Q: The target is a DUF4228 domain-containing protein from Mesangiospermae, possibly just one domain of it: MGGCISSRSSSTFNNIRVVHLNGYVEDFDYPFSVSQVTCNPNKYFLCTPAQLLSTCSMPLRADTQLQPGQVYFMLPYSTLQADVSQLDLVALARKLTAIAKTSRCKANFWLH

The starting binder is a nanobody: QVQLQESGGGLVQAGGSLRLSCTTSGLTYSIRTVSWFRQAPGEEREFVGAINAGSGRTDYADSVKGRFTISRDNAKNTFYLQMNSLKTEDTAVYYCAAVTIPGGDYRTDLDYWGQGTQVTVSS

Here is the predicted structure of the unmutated complex.
């Protein structure tokens, strides 16, 4: 789980990273809560990669404080529907994690 | 549902400095980018710079790079435009504006605008 340039140095990368289903990546440099970064909480929820692979506590609570250096996924509630298989969730987690690793460089404002 | 209000404009001599504030209220959690624009009389509105509200990363127009700095204060829901080494051609009404959609274009997808504040640079 290396950051881009900073993977070999101590504490040079502290950002919280949120990966959206469509591949957009957002970085936060302040320990905002889940409610502070979830733009449309009626349609989307935040979880960790590990929680996406778990069936028991997928959405993070609104008051949860996000942790520096951690990756989170912003996903539509349709992801929790019964017809979504565990294999589909594993593939999704793998895809979004790969995007998080390749899109972490600071040079990119949004993706510019 | 988001309101923005600029303040800090005024008259300043060339070579001087001025700091503008953009105070935000309402559904401030939805703000993803704050951008600054300016418009001189008879001219089209010009992009000045932007800050990502989450990461703090900034972008600047070439005409202001090295002279202007955008920053934020998360506790006060306020964004700043620090203008140094001001020139008479910096005279304009300055606006702050917000993108509220993740991935929105900070030059064109501005959903909410402030009323503007006048900056006049005299020689």
């Amino acid at each position: 789980m290396g950051g881009c340039i900073s993977s070999r140095s101590s504490s040079t990368f502290n950002n919280i990273r949120v990966v959206h289903l469509n591949g957009y990546v957002e970085d936060f440099d302040y320990p905002f809560s889940v409610s502070q970064v979830t733009c449309n909480p009626n349609k989307y929820f935040l979880c960790t990669p590990a929680q996406l692979l778990s069936t028991c506590s997928m959405p993070l609570r609104a008051d949860t404080q996000l942790q520096p250096g951690q990756v989170y996924f912003m996903l539509p509630y349709s992801t929790l529907q019964a017809d979504v298989s565990q294999l589909d969730l594993v593939a999704l987690a793998r895809k979004l994690t790969a995007i998080a690793k390749t899109s972490r460089c600071k040079a990119n404002f949004w993706l510019h | 549902q988001v309101q923005l209000q600029e303040s800090g404009g005024g008259l300043v001599q060339a070579g001087g400095s001025l700091r503008l504030s953009c105070t935000t209220s309402g559904l401030t959690y939805s703000i993803r980018t704050v951008s600054w624009f300016r418009q001189a009389p008879g001219e089209e509105r010009e992009f000045v710079g932007a800050i990502n509200a989450g990461s703090g990363r900034t972008d600047y127009a070439d005409s202001v790079k090295g002279r202007f700095t955008i920053s934020r204060d998360n506790a006060k829901n306020t964004f700043y435009l620090q203008m140094n080494s001001l020139k008479t051609e910096d005279t304009a009404v300055y606006y702050c504006a917000a993108v509220t959609i993740p991935g929105g274009d900070y030059r064109t997808d501005l959903d909410y605008w402030g009323q503007g504040t006048q900056v006049t640079v005299s020689s």

A: All structures and binding effects here are computed estimates that only experiments could confirm.

Q: Numbering each chain sequentially, the first trial puts isoleucine in place of the binder's Gly103 and methionine in place of Gly104, both in CDR3. Gly103 grazes the target's Tyr24, while Gly104 has no steady contact. How well does this variant bind?

A: Probably less well than the starting design, which remains the working design. The model cannot place the variant reliably. Adjacent glycines let a loop bend tightly, and two large side chains may hinder that.

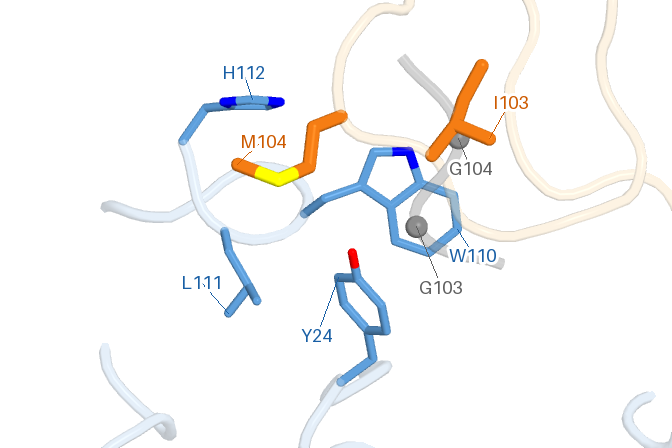
Ile103 and Met104 are laid onto the earlier pose by the target's Tyr24, Trp110, Leu111 and His112, with old side chains gray, new ones orange and target residues blue. Only one of the repeated predictions is pictured each time, with dashes for its possible hydrogen bonds; the text counts only contacts that most of the models share.

Q: Next comes valine in place of the binder's Ala53, a CDR2 residue that brushes the target's Phe32. Does binding go down?

A: Yes, it is predicted to go down, so alanine stays. No dependable pose emerges to explain why, though valine branches close to the backbone and may sit awkwardly in this loop.

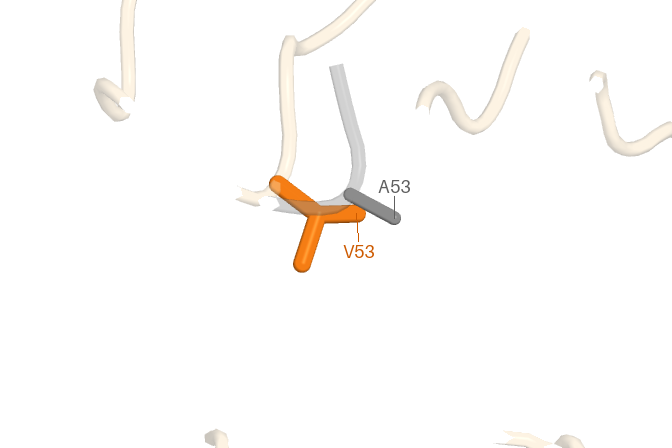
Valine replaces Ala53, with no target residue near enough to draw.

Q: In CDR1, take valine in place of Arg32 and leucine in place of Thr33. The arginine forms a salt bridge with the target's Glu26, hydrogen-bonds to its Val37 backbone and lies against Glu26 and Cys39. The threonine rests on the target's Phe109. Is this a gain-of-binding variant?

A: No, it shows a large predicted loss and is dropped. Its placement is uncertain, but valine can supply neither arginine's charge nor its side-chain hydrogen bond. That is a likely cost, although leucine may contribute.

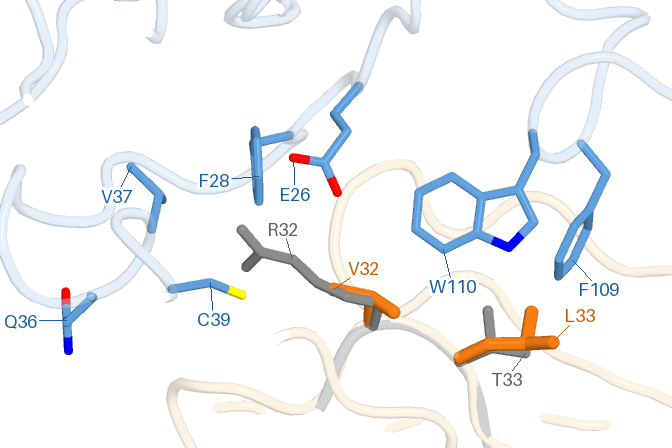
Val32 and Leu33 are laid onto the earlier pose near the target's Glu26, Val37, Cys39 and Phe109.

Q: What about valine in place of Ile31 in CDR1, with alanine in place of Gly104? Neither original residue keeps steady contact with the target. Is this predicted to improve on the working design?

A: Yes, it is a predicted improvement, and both replacements enter the working design. Neither new residue makes a steady contact, so direct interactions do not explain the gain. A subtle change in loop shape is possible, but neither replacement can be singled out.

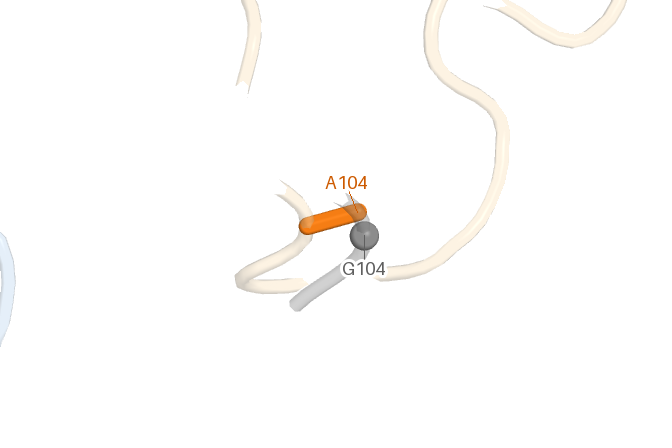
Alanine replaces Gly104, with no target residue within drawing range.

Q: Now lysine goes in place of the binder's Tyr29 in CDR1, and glycine in place of Pro102 in CDR3. In the working design, the tyrosine leans on the target's Gln36 and Pro41, and the proline nestles against its His20, Tyr24, Glu26 and Cys39. Does recognition improve?

A: No, predicted recognition worsens sharply, and the pair is set aside. The model finds no convincing arrangement. Glycine gives up both proline's contact surface and its rigidity, a plausible cause that cannot be separated from the lysine's effect.

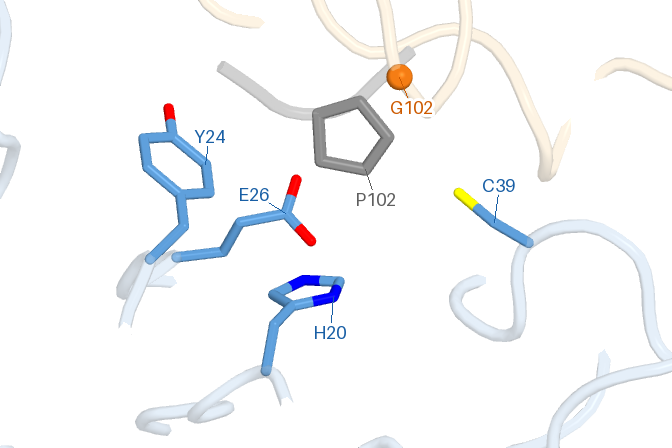
Gly102 is laid onto the earlier pose beside the target's His20, Tyr24, Glu26 and Cys39.

Q: Consider arginine in place of Ala53, which lightly touches the target's Phe32, and proline in place of Val99, a CDR3 residue without steady contact. Would that be a step backward?

A: Yes, modelled binding worsens, and the pair is not kept. Arg53 hydrogen-bonds to the target's Gln36 backbone, while Pro99 makes no steady contact. The binder's Tyr29 gains contact with the target's Cys39, and its Asn74 with the target's Tyr30, but Pro102 loses Glu26. Proline at 99 may distort CDR3 enough to outweigh the new bond.

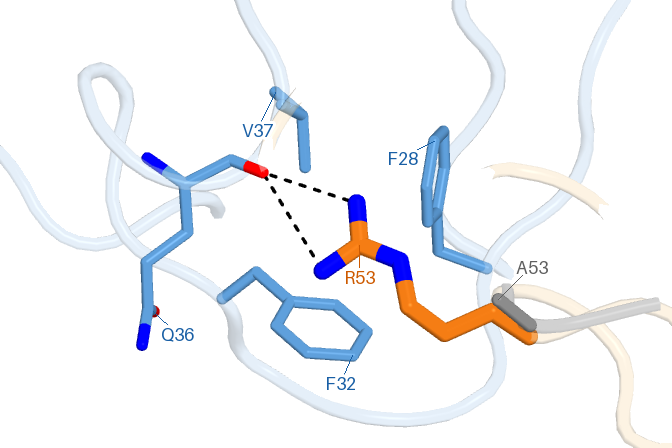
Arginine replaces Ala53 near the target's Phe28, Phe32, Gln36 and Val37.

Q: Suppose asparagine goes in place of the binder's Arg32, and alanine in place of Gly54 in CDR2. The arginine holds the target's Glu26 and Val37, and the glycine shares a backbone-to-backbone hydrogen bond with the target's Asp29. How well does this bind?

A: Probably far less well, so the working design stands. The pose is unresolved. Asparagine is short and neutral, unable to replace the salt bridge, and even alanine may disfavor a backbone shape that glycine adopts easily.

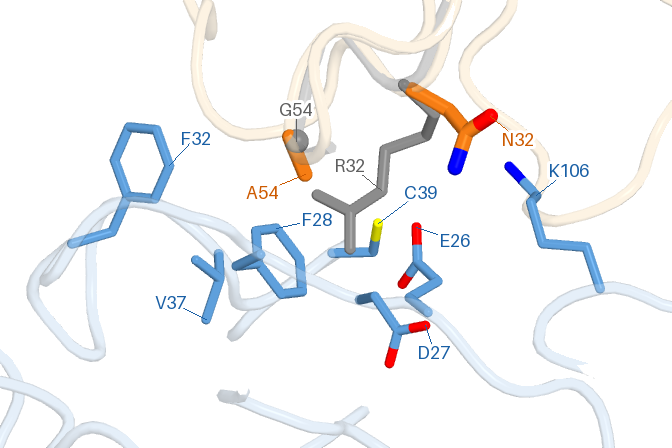
Asn32 and Ala54 are laid onto the earlier pose near the target's Glu26, Asp27, Phe28 and Val37.

Q: Back in CDR3, try valine in place of Pro102 and phenylalanine in place of Gly103. The proline sits against the target's His20, Tyr24, Glu26 and Cys39, and the glycine skims Tyr24. Does binding fall?

A: Yes, it is predicted to fall steeply, and both original residues stay. There is no trustworthy pose. Valine is close to proline in size and also nonpolar, so the shape of the proline-glycine segment may matter more than added hydrophobic surface.

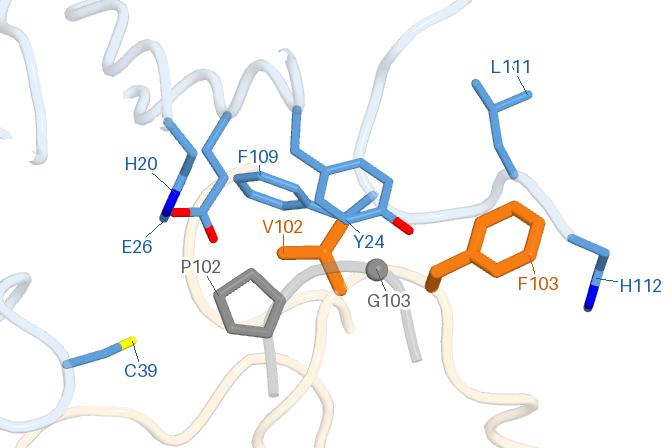
Val102 and Phe103 appear near the target's His20, Tyr24, Glu26 and Cys39.

Q: Another trial puts tyrosine in place of the binder's Arg32, partner of the target's Glu26 and Val37, and arginine in place of Gly54, whose backbone bonds to the target's Asp29. Does it gain binding?

A: No, it is expected to lose a great deal and is discarded. The model does not settle on a placement. An arginine elsewhere apparently cannot make up for the one removed, perhaps because a salt bridge needs its charge precisely positioned.

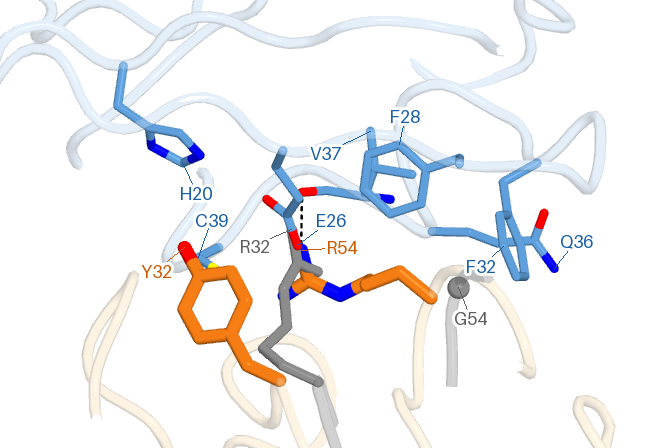
Tyr32 and Arg54 appear near the target's Glu26, Phe28, Phe32 and Val37.

Q: Then there is histidine in place of both Arg32 and Ser55. The arginine bonds to the target's Glu26 and Val37, while the serine, in CDR2, pairs its backbone with that of the target's Asp27. Is this an improvement on the working design?

A: No, it is a large predicted step backward, and neither is adopted. The binding geometry is unclear. Histidine is shorter than arginine and mostly uncharged at neutral pH, and a ring at 55 may disturb the backbone pairing.

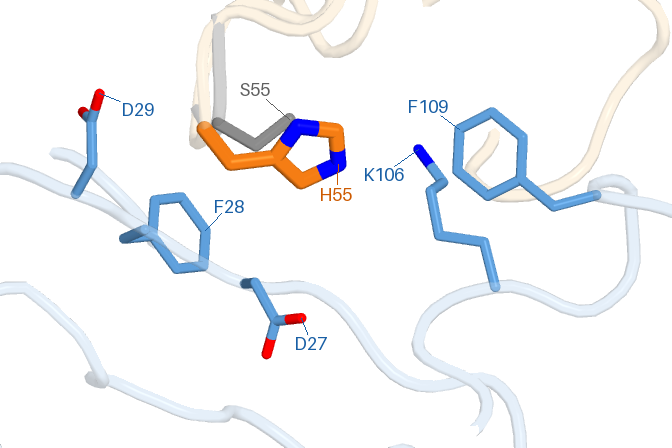
His55 is laid onto the earlier pose by the target's Asp27, Phe28 and Asp29.

Q: Take arginine in place of the binder's Tyr29, which rests on the target's Gln36 and Pro41, and tyrosine in place of Gly54, backbone partner of the target's Asp29. Does that confer better recognition?

A: No, computed recognition is much worse, leaving the working design unchanged. No reliable complex emerges. Tyrosine could crowd the place where the two backbones meet, though the arginine may share the blame.

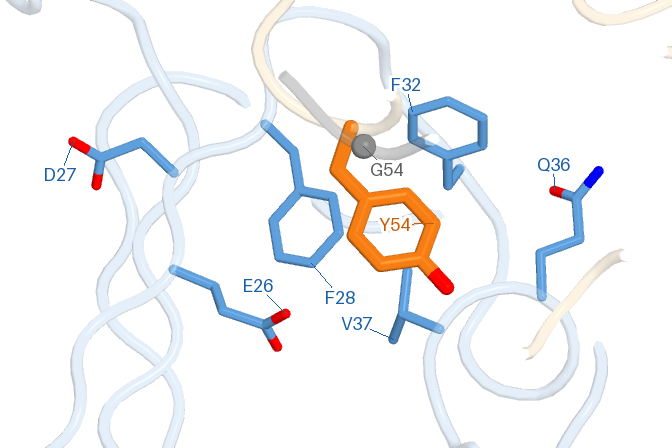
Tyrosine replaces Gly54 near the target's Glu26, Asp27, Phe28 and Phe32.

Q: What of histidine in place of Gly54 and phenylalanine in place of Gly103? The first glycine bonds to the target's Asp29 backbone, and the second just reaches its Tyr24. Would this set the binder back?

A: Yes, predicted binding worsens greatly, and both glycines remain. The pose is again doubtful. Each loop trades its most adaptable kind of residue for a bulky ring, which could alter its shape or obstruct its approach.

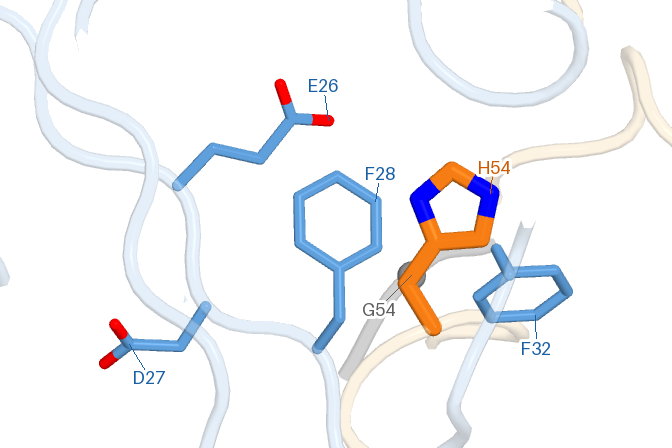
Histidine replaces Gly54 beside the target's Glu26, Asp27, Phe28 and Phe32.

Q: Next is alanine in place of Arg32, with its bonds to the target's Glu26 and Val37, and histidine in place of the binder's Tyr106, a CDR3 residue that now has no steady contact. How well does it bind?

A: Probably much less well, so it is not carried forward. The model offers no firm placement. Since Tyr106 has little direct role in the working design, losing the arginine's bonds is the likelier cause, though that is not isolated.

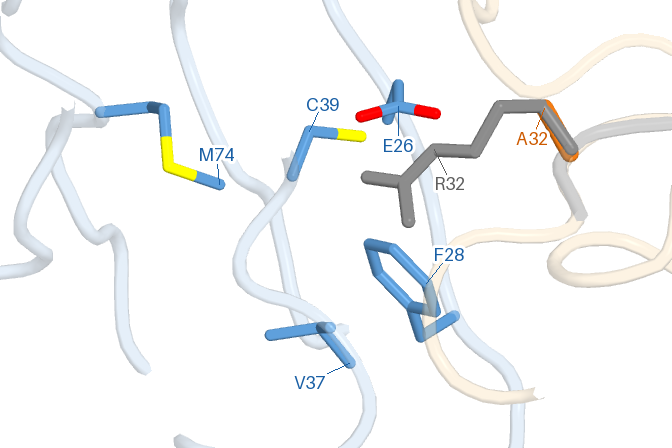
Ala32 is laid onto the earlier pose near the target's Glu26, Phe28, Val37 and Cys39.

Q: Now alanine goes in place of the binder's Tyr29, which contacts the target's Gln36 and Pro41, and asparagine in place of Asp109, a CDR3 residue with no steady partner. Does binding drop?

A: No, it is predicted to rise, and both join the working design. Ala29 still touches Gln36 but not Pro41, and Asn109 has no steady contact. The aromatic ring therefore seems dispensable. Removing a negative charge might suit a target patch containing Glu26, Asp27 and Asp29, but the contacts do not show which replacement helps.

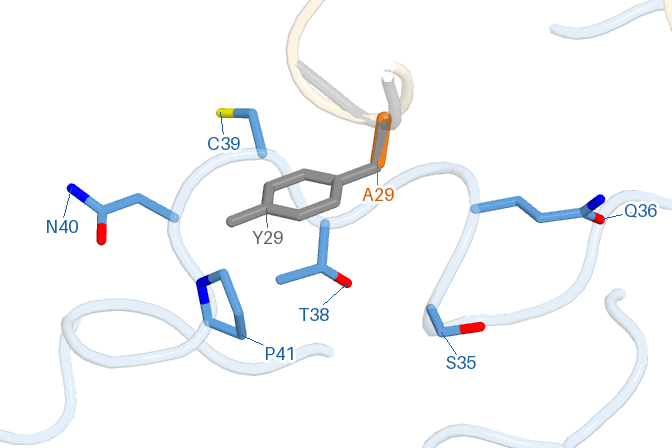
Alanine replaces Tyr29 near the target's Gln36, Cys39 and Pro41.

Q: Consider aspartate in place of the binder's Ser30, a CDR1 residue lying against the target's Cys39, and methionine in place of Ser55, whose backbone bonds to the target's Asp27. Is this a gain of binding?

A: No, the prediction is a heavy loss, and both serines stay. The variant cannot be positioned with confidence. Aspartate brings negative charge toward an already acidic patch, and methionine may upset the CDR2 pairing.

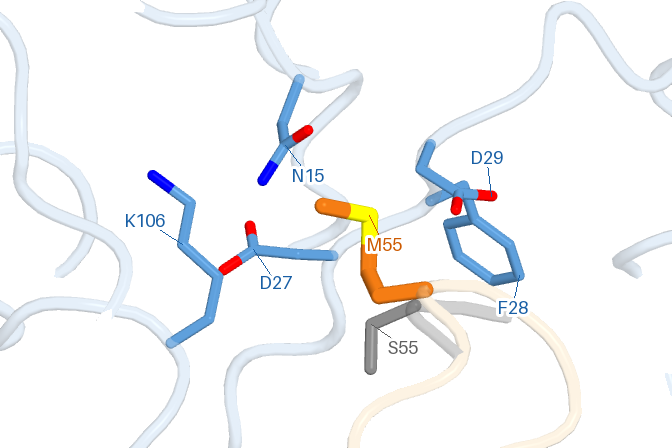
Met55 is laid onto the earlier pose near the target's Asp27, Phe28 and Asp29.

Q: How about methionine in place of Arg32 and glycine in place of Ser55? The arginine bonds to the target's Glu26 and Val37 and lies along Cys39, and the serine pairs with the Asp27 backbone. Does this improve on the working design?

A: No, it is modelled as far worse and is rejected. Its pose is uncertain too. Methionine offers length without charge, suggesting that reach alone is insufficient. Glycine could still make the backbone bond, but may leave the loop too flexible.

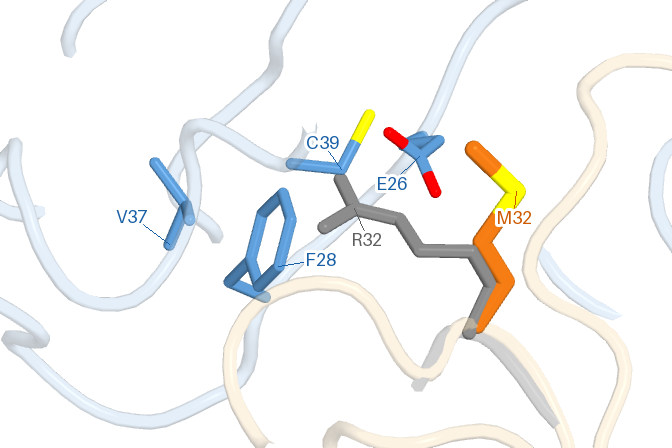
Met32 is laid onto the earlier pose near the target's Glu26, Phe28, Val37 and Cys39.

Q: Suppose valine goes in place of both Arg57 in CDR2 and Gly103. The arginine hydrogen-bonds to the target's Ala107 backbone, and the glycine grazes its Tyr24. Is recognition better?

A: No, predicted recognition deteriorates badly, and neither valine is retained. Val57 only brushes the target's Phe109, while Val103 makes a backbone hydrogen bond to its Trp110. The binder's Thr33 and Asn52 gain contact with Phe109, and Arg32 with Val37. However, Ala29 loses the target's Gln36, and Arg32 and Pro102 both lose its Cys39. The binder seems to shift toward the target's C-terminal helix at the expense of more useful contacts.

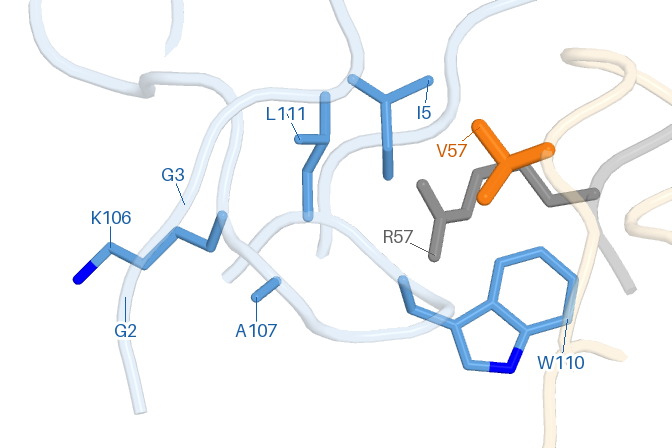
Valine replaces Arg57 near the target's Lys106, Ala107, Trp110 and Leu111.

Q: Take arginine in place of Ala53 by itself, where the alanine lightly touches the target's Phe32. Would that be a step backward?

A: No, it is a predicted step forward and enters the working design. Arg53 hydrogen-bonds to the target's Gln36 backbone, likely adding an anchor beyond the reach of alanine or valine. This points to Pro99 as the problem in the earlier pairing, although the binder has since changed at 29 and 109.

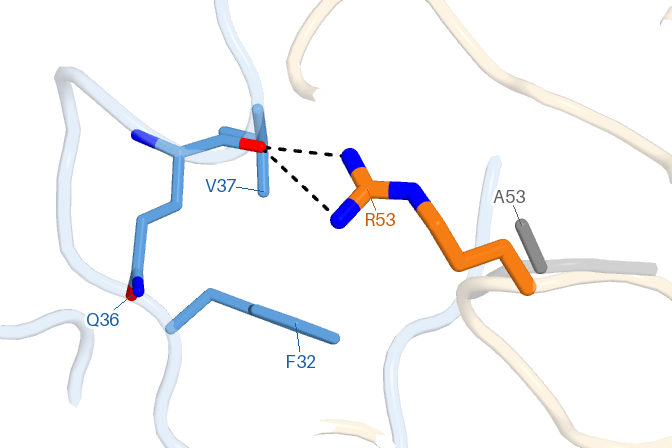
Arginine replaces Ala53 beside the target's Phe32, Gln36 and Val37.

Q: Which design is best overall?

A: This latest one, carrying Ala29, Val31, Arg53, Ala104 and Asn109. It is predicted to bind far better than the start, with moderate confidence in its interface: QVQLQESGGGLVQAGGSLRLSCTTSGLTASVRTVSWFRQAPGEEREFVGAINRGSGRTDYADSVKGRFTISRDNAKNTFYLQMNSLKTEDTAVYYCAAVTIPGADYRTNLDYWGQGTQVTVSS

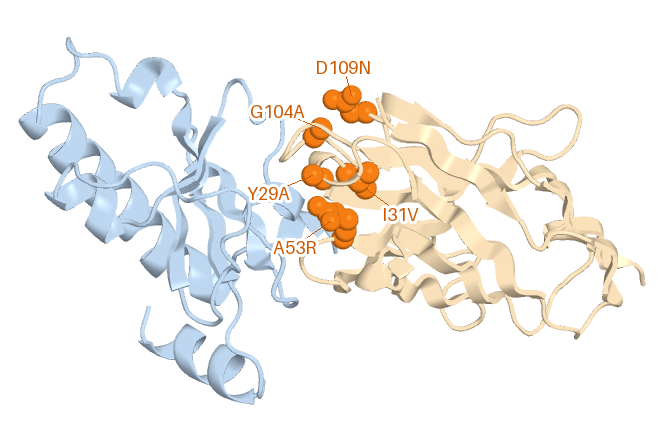
The whole final complex shows the target in pale blue, the binder in pale orange and side chains differing from the start as orange spheres.

Q: What does this target want from a binder?

A: The predictions favor long, positive side chains at two binder positions: Arg32, reaching the target's Glu26, Val37 and Cys39, and Arg53, reaching its Gln36 backbone. They favor compact Gly54 and Ser55 for backbone pairing with the target's Asp29 and Asp27, and rigid Pro102 against its His20, Tyr24 and Cys39, followed by flexible Gly103. A small residue suffices at binder position 29.

Around this core, the binder's Arg57 bonds to the target's Asn108 backbone, and its Tyr106 rests on Trp110. In the framework, Arg72 forms a salt bridge with the target's Asp29, and Asn74 contacts its Tyr30 and Phe32, though neither framework position is varied.

The predictions discourage replacing Arg32, Ser55, Arg57 or Pro102, enlarging Gly54 or Gly103, and introducing valine at 53 or proline at 99. Except for valine at 53, those warnings come from paired replacements, often with uncertain poses, so they are firmest where the pattern recurs, above all at Arg32.